# Shaping a nanobody against a helix-turn-helix regulator

The target is a helix-turn-helix transcriptional regulator from Steroidobacteraceae.

Target sequence: MSTIRAESKRYFAALGAHICQLRKARGMTQAELSRAIGVSQQAVFAYELGERRVSVLILARVAKVFAMPVEQLIGMARPVHDRKRRVSHRAIRHAERLMALSKTQQRFVVRILDLLEDRSAAGK

Starting nanobody, numbered sequentially along the chain: QVQLVESGGGLVQVGGSLRLSCVVSGSTFDFILMGWYRQAPGKRREMVADIFNTGTLFYAGSVKGRFTISRDNAKKTSYLQMNNVKPEDTGVYYCRLLRGRSYWGQGTQVTVSS

Modelled complex:
Amino acid sequence: MSTIRAESKRYFAALGAHICQLRKARGMTQAELSRAIGVSQQAVFAYELGERRVSVLILARVAKVFAMPVEQLIGMARPVHDRKRRVSHRAIRHAERLMALSKTQQRFVVRILDLLEDRSAAGK
Amino acid sequence: QVQLVESGGGLVQVGGSLRLSCVVSGSTFDFILMGWYRQAPGKRREMVADIFNTGTLFYAGSVKGRFTISRDNAKKTSYLQMNNVKPEDTGVYYCRLLRGRSYWGQGTQVTVSS
């Protein structure tokens, strides 16, 4: 029986290897990627080994550098027919509320989510 | 075939200014970065400035605050504005384009005289 901690470790190891593969395919060094996304080279090294979790903000920056959608980058383009992972009606209503906001307000909400995720990762 | 042509090099006095240009031809304009590198006599080629496809800029510490990289996508041109030049800025300046691999120009000489 796998735990959430074990699943997370496997996921970030696979994501890191994928990032490494995509970086190399584009002819980039780790130093160049680190400069492009605003982190240290050591952080890129750790991301690619899966030893450091990639925040949503950093992932978005990597996706932009690689000129690809975030869902393609994370290899998590789930089949649209995966009914076992249906979003709750409450979550749908919250998503609709978010979409009704201005683009500026939506960006603000996303920044708040990023901060909360960073605090959760840092609190480990 | 991708070709990069640098121009704007030459002699400049210490403290002066010079603007380098790099025109890209023969390619799709789908790149990861455009950059400027330099090589002084007897030294390795070093990064001076990069501009990434996202608009992010990066400068070598030795030129930060004095040099500015920019680009004009319509003209497929990268620029390096060199202000307050110093003797150590002397060297051959190369334009670089990264798209799956690196493409380099032939270089343009910059000589800073005292």
């Amino acid at each position: 029986m796998s735990t959430i901690r074990a699943e997370s470790k496997r996921y970030f190891a696979a994501l890191g290897a994928h990032i490494c593969q995509l970086r190399k395919a584009r002819g980039m060094t780790q130093a160049e990627l680190s400069r492009a996304i605003g982190v240290s080279q050591q952080a890129v090294f750790a991301y690619e080994l899966g030893e450091r979790r990639v925040s949503v903000l950093i992932l978005a920056r990597v996706a932009k550098v690689f000129a690809m959608p975030v869902e393609q980058l994370i290899g998590m383009a789930r089949p649209v027919h995966d009914r076992k992972r249906r979003v709750s009606h409450r979550a749908i209503r919250h998503a609709e509320r978010l979409m009704a906001l201005s683009k500026t307000q939506q960006r603000f909400v996303v920044r708040i989510l990023d901060l909360l995720e960073d605090r959760s990762a840092a609190g480990k | 075939q991708v070709q990069l042509v640098e121009s704007g090099g030459g002699l400049v006095q210490v403290g002066g200014s010079l603007r380098l240009s790099c025109v890209v031809s023969g390619s799709t304009f789908d790149f990861i970065l455009m950059g400027w590198y330099r090589q002084a006599p007897g030294k390795r080629r070093e990064m001076v400035a990069d501009i990434f496809n996202t608009g992010t800029l990066f400068y070598a510490g030795s030129v930060k605050g004095r040099f500015t990289i920019s680009r004009d996508n319509a003209k497929k041109t990268s620029y390096l504005q060199m202000n307050n030049v110093k003797p150590e800025d002397t060297g051959v300046y190369y334009c670089r384009l990264l798209r799956g691999r690196s493409y380099w120009g032939q270089g343009t000489q910059v000589t800073v005289s005292s």

All structures and binding effects here are computed, so however plausible they look, they remain predictions.

## Trial 1: L98P

Problem: The binder's L98, in CDR3, rests against target loop residues G27 and M28. What does proline do here?

Solution: Predicted binding is far weaker, and no reliable pose emerges. Proline probably removes useful contact while constraining the backbone.

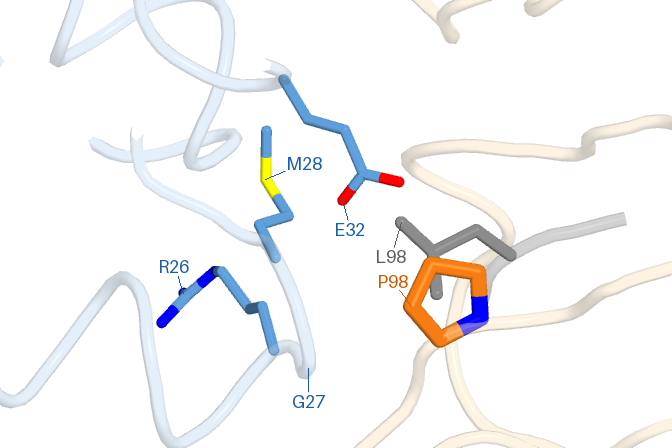
L98P near G27 and M28, with the old side chain gray, the new one orange and target residues blue. These views use one predicted model apiece and draw its polar contacts as dashes; the description keeps to bonds found in a majority of the models.

## Trial 2: F52M and R96I

Problem: F52 in CDR2 lies against target helix residues E32, R35 and A36, while R96 in CDR3 forms a salt bridge with E32. Can methionine and isoleucine stand in?

Solution: The pair is predicted to be very harmful, leaving the binder's placement uncertain. Losing the ring, the charge or both could be responsible.

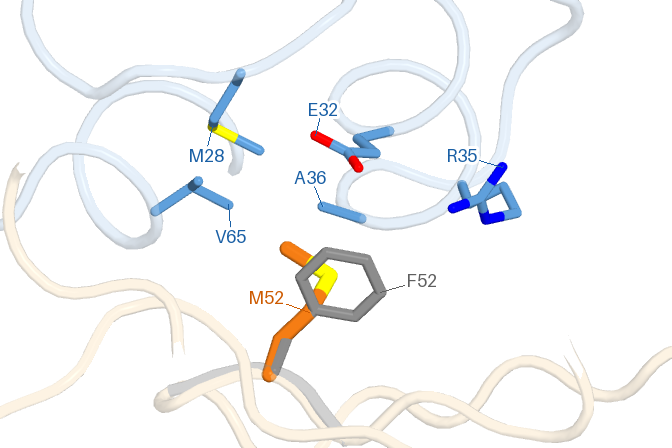
F52M, overlaid on the earlier pose, near target E32, R35 and A36.

## Trial 3: I32L and F58N

Problem: I32 in CDR1 contacts target R26 and M28, and F58 in CDR2 contacts target R35. How do leucine and asparagine compare?

Solution: Together they are predicted to be harmless but offer no gain, so neither is kept. Both retain the old partners, which may explain the tie.

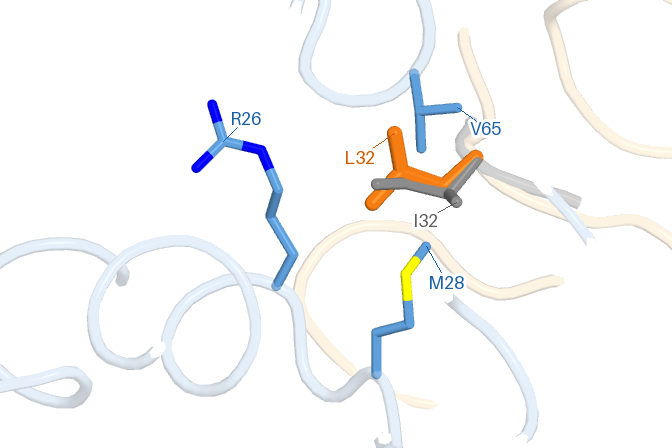
I32L near target R26 and M28, with the old binder overlaid on the new pose.

## Trial 4: I32W

Problem: What if the binder's I32, beside target R26 and M28, becomes tryptophan?

Solution: This is expected to be a much weaker binder, with no dependable pose. A space that accepts isoleucine or leucine may be too small for the double ring.

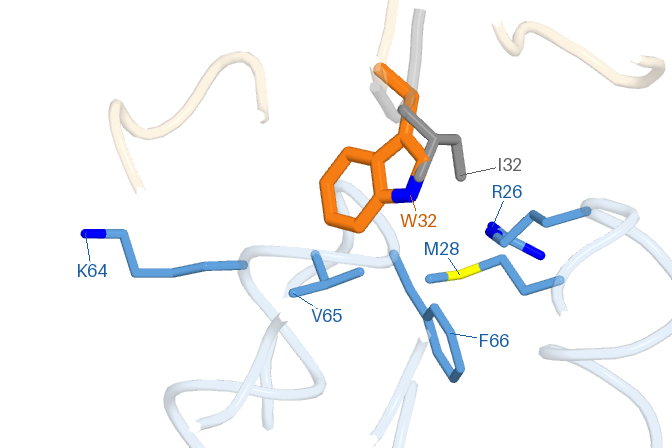
I32W, overlaid on the earlier pose, near target R26, M28 and V65.

## Trial 5: G100S

Problem: G100 in CDR3 only grazes target A25, R26 and G27. Does giving it serine's side chain matter?

Solution: The predicted loss is large, and the complex cannot be modelled with confidence. Such light contact explains little, so the loop may need glycine's flexibility.

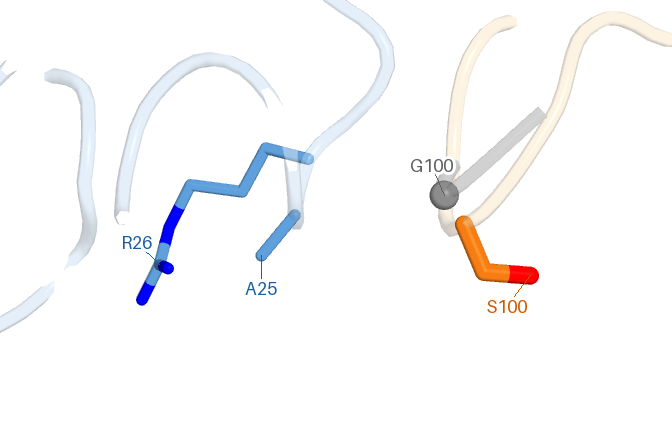
G100S, overlaid on the earlier pose, near target A25 and R26.

## Trial 6: F58Y

Problem: The binder's F58 leans on target R35. What does adding a hydroxyl to its ring do?

Solution: Predicted binding is stronger, and F58Y enters the working design. Tyrosine keeps the same contact, and its polar tip may better suit the arginine's surroundings.

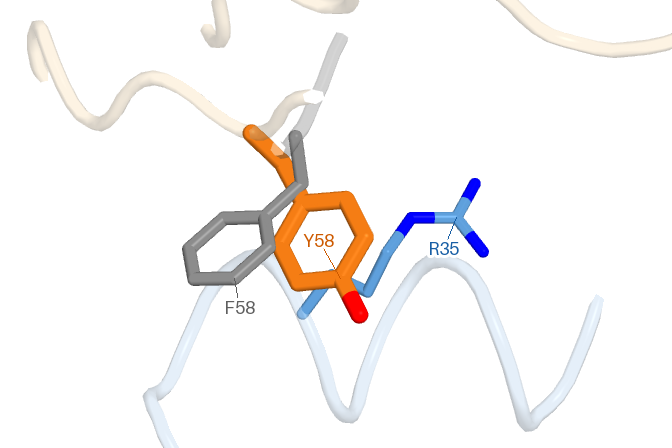
F58Y beside target R35.

## Trial 7: L98M

Problem: Can methionine take over from the binder's L98 against target G27 and M28?

Solution: The replacement is predicted to destabilize the complex severely, and no clear pose remains. Methionine is also hydrophobic, so leucine's branched shape seems to matter.

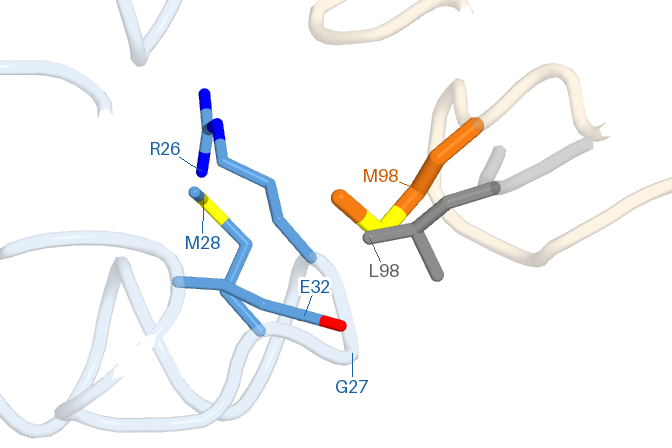
L98M near target G27 and M28.

## Trial 8: Y58D

Problem: The binder's Y58 lies against the target's positive R35. How does a negative aspartate fare there?

Solution: Predicted binding is much weaker, with no trustworthy pose. Aspartate may be poorly placed to reach the arginine, or may repel the binder's D50.

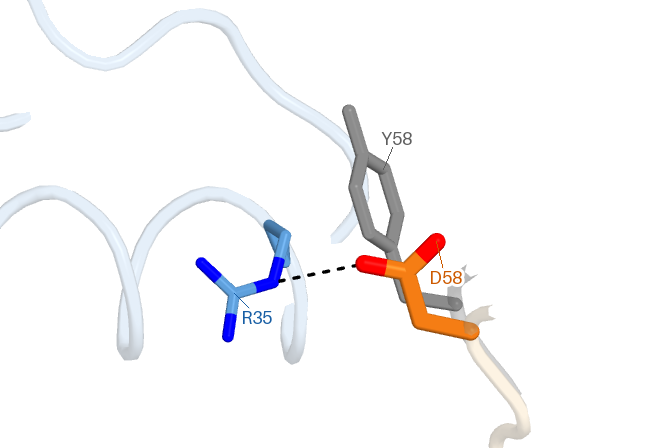
Y58D beside target R35.

## Trial 9: D50E

Problem: D50 in CDR2 forms a salt bridge with target R35. What happens when this acid grows by one carbon?

Solution: The result is a predicted gain, and D50E joins the working design. E50 keeps the bridge, though it nears the target's negative E32, and the binder's F52 loses contact with E32. Better bridge geometry may outweigh those costs.

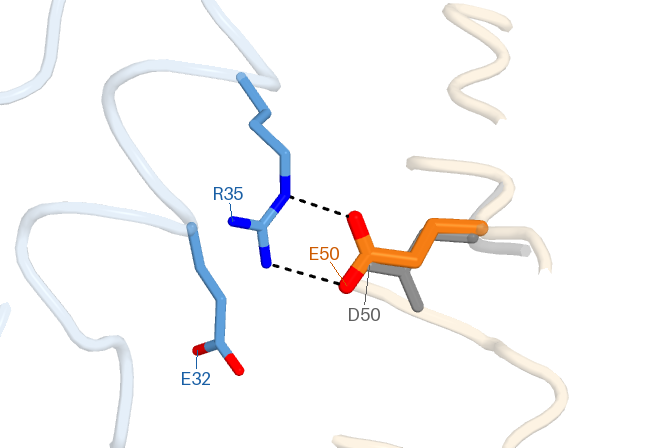
D50E near target E32 and R35.

## Trial 10: F52Y and R96T

Problem: The binder's F52 now contacts target R35 and A36, while its R96 pairs with target E32. What do tyrosine and threonine change?

Solution: They bring a large predicted loss and an unresolved pose. Removing the salt bridge is a plausible cause, but this trial cannot separate the replacements.

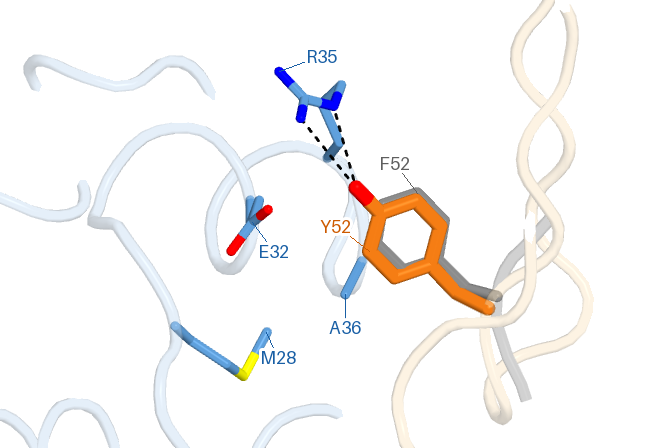
F52Y near target E32, R35 and A36.

## Trial 11: F52L

Problem: Can leucine replace the binder's F52 against target R35 and A36?

Solution: F52L is predicted to be very harmful, and the binder finds no convincing position. This part of the helix probably prefers a broad, flat ring.

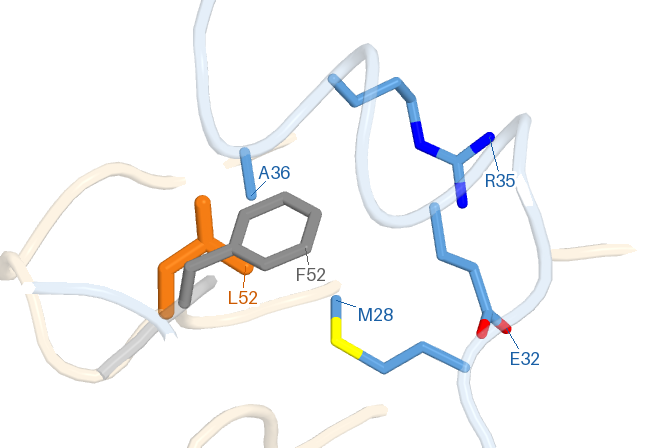
F52L near target R35 and A36.

## Trial 12: G100S

Problem: The binder's G100 still brushes target A25, R26 and G27. How does serine fare with E50 and Y58 in place?

Solution: Predicted binding is weaker. This time there is a pose, with the same faint contacts, again hinting at a cost within the loop itself.

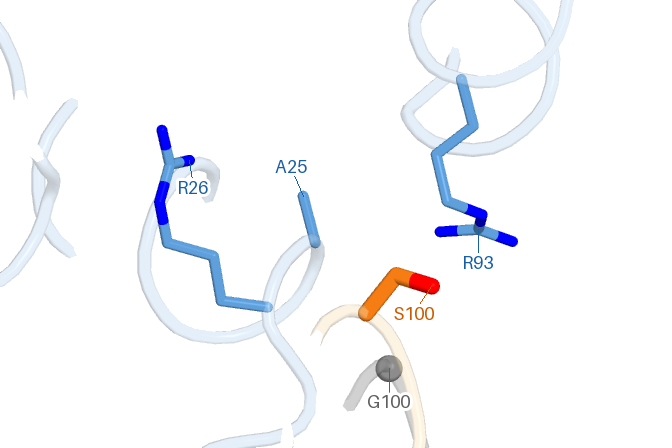
G100S near target A25, R26 and R93.

## Trial 13: F52Y

Problem: The binder's F52 sits on target R35 and A36. What does tyrosine do on its own?

Solution: Predicted binding is essentially unchanged, so F52 stays. Y52 reaches target E32 and hydrogen-bonds to R35, while the binder's T54 and T56 gain hydrogen bonds to target A36's backbone. These bonds may only repay the cost of shedding water.

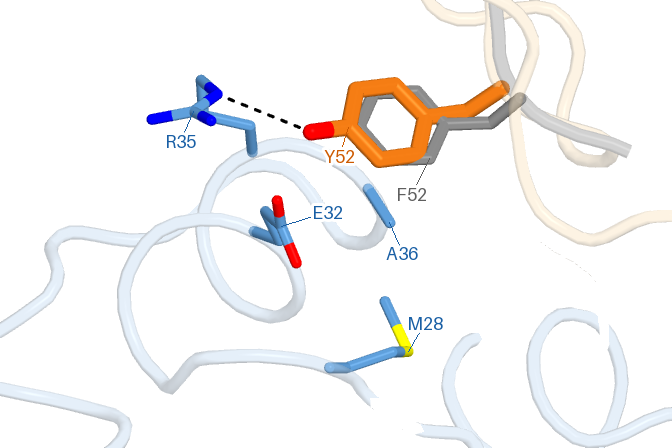
F52Y near target M28, E32, R35 and A36.

## Trial 14: T56R and R96K

Problem: T56 in CDR2 skims target R35 and A36, and the binder's R96 pairs with target E32. What follows when they become arginine and lysine?

Solution: The pair is predicted to stabilize the complex, and both enter the working design. R56 hydrogen-bonds to target R35's backbone and presses against A36, despite nearing the positive R61. K96 keeps the salt bridge. The added contacts may help, but neither replacement is tested alone here.

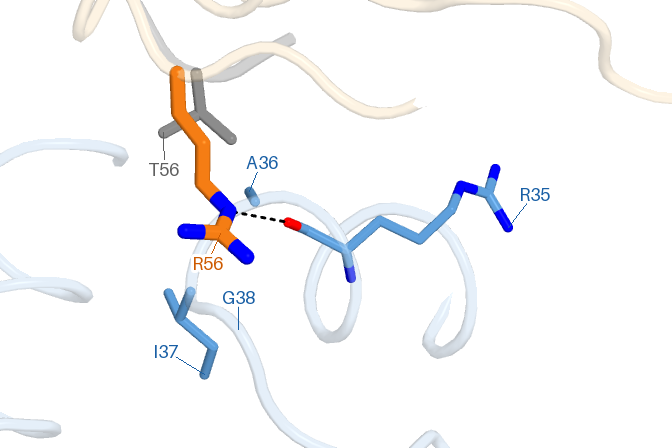
T56R near target R35, A36, I37 and G38.

## Trial 15: G100L

Problem: The binder's G100 hardly meets target A25, R26 and G27. What does a larger, hydrophobic leucine do?

Solution: Predicted binding is far weaker. Leucine's contact stays marginal, and although CDR2 gains contacts, the binder's L98 loses target G27. As with serine, replacing glycine may distort CDR3.

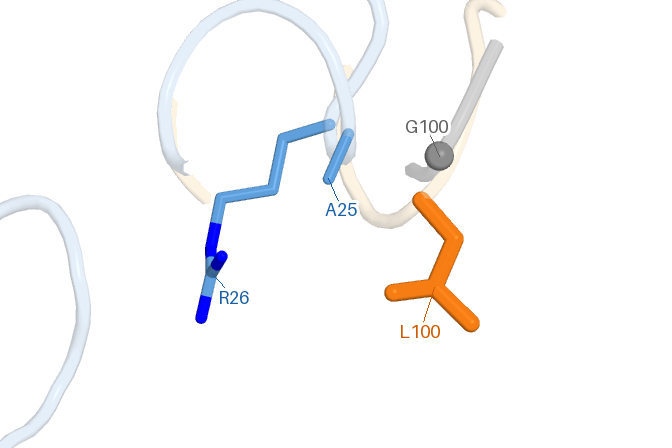
G100L near target A25 and R26.

## Trial 16: F52Y

Problem: The binder's F52 still covers target R35 and A36. How does tyrosine behave alongside R56 and K96?

Solution: Now the predicted loss is large. Y52 again reaches target E32 and hydrogen-bonds to R35. The binder's T54 bonds to target A36's backbone, and its R56 reaches target I37 and G38. These contacts do not explain the loss, but tolerance for tyrosine apparently depends on its neighbors.

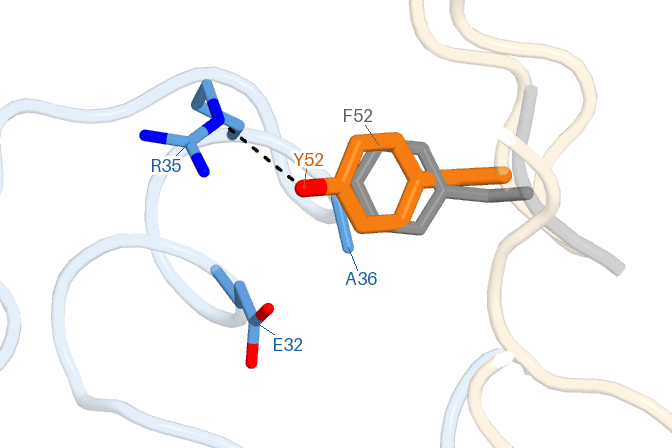
F52Y beside target E32, R35 and A36.

## Trial 17: T54V and Y58N

Problem: In CDR2, T54 touches target helix residues K64 and V65, and Y58 touches target R35. How do valine and asparagine compare?

Solution: This is expected to be a weaker binder. Both keep their partners, but among other shifts, the binder's R56 moves its hydrogen bond from target R35's backbone to A36's. Either replacement could be responsible.

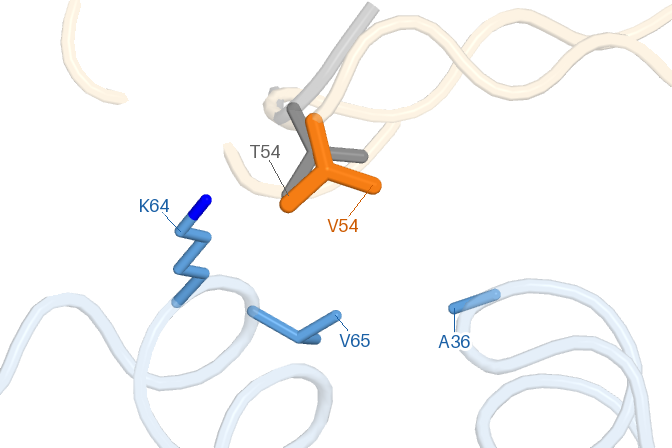
T54V near target A36, K64 and V65.

## Trial 18: R56I and K96R

Problem: The binder's R56 holds target R35 and A36, and its K96 pairs with target E32. What do isoleucine and a return to arginine bring?

Solution: Together they are predicted to be very harmful. R96 keeps the bridge and T54 gains a bond to target A36's backbone, but I56 trades arginine's contacts for target I37. That points tentatively to position 56.

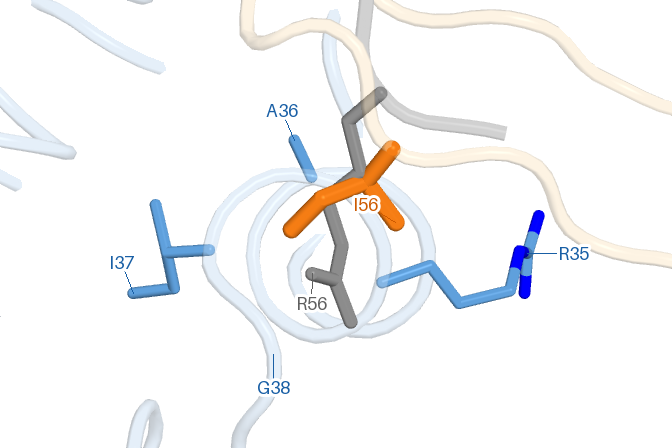
R56I near target R35, A36 and I37.

## Trial 19: R56I

Problem: What if only the binder's R56, against target R35 and A36, becomes isoleucine?

Solution: Predicted binding is again far weaker, so R56I alone suffices for the loss. Isoleucine touches target I37, but its side chain cannot hydrogen-bond to R35's backbone. That bond likely matters more than escaping R61's like charge.

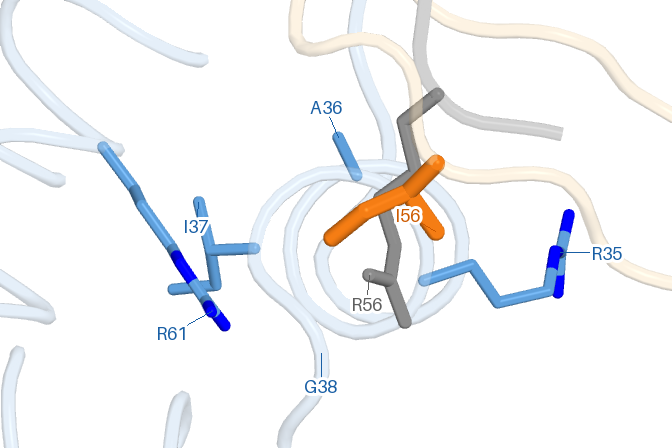
R56I near target R35, I37 and R61.

## The final design

The best design carries D50E, T56R, F58Y and R96K. It has a confidently modelled interface and is expected to be a much stronger binder than the start.

Final sequence: QVQLVESGGGLVQVGGSLRLSCVVSGSTFDFILMGWYRQAPGKRREMVAEIFNTGRLYYAGSVKGRFTISRDNAKKTSYLQMNNVKPEDTGVYYCKLLRGRSYWGQGTQVTVSS

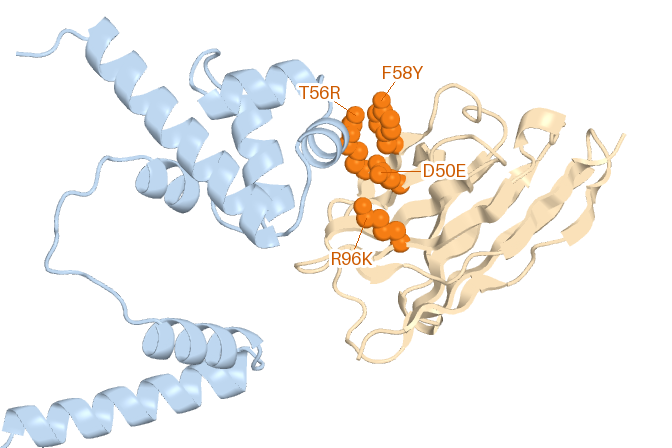
The final complex, with the target pale blue, the binder pale orange and the replaced side chains as orange spheres.

## What this target wants

The predictions favor a binder that surrounds target R35, with glutamate at 50 for a salt bridge, phenylalanine at 52 and tyrosine at 58 for packing, and arginine at 56 to reach its backbone. A positive residue at 96 pairs with target E32.

Around that center, they favor isoleucine or leucine at 32 and leucine at 98 against target M28. The binder's N53 and T54 meet the helix at target V65, and position 100 does best as glycine.

They disfavor tryptophan at 32, leucine at 52, isoleucine at 56, aspartate at 58, and proline or methionine at 98. Tyrosine at 52 is also best avoided once R56 and K96 are present, because more contacts do not guarantee stronger predicted binding.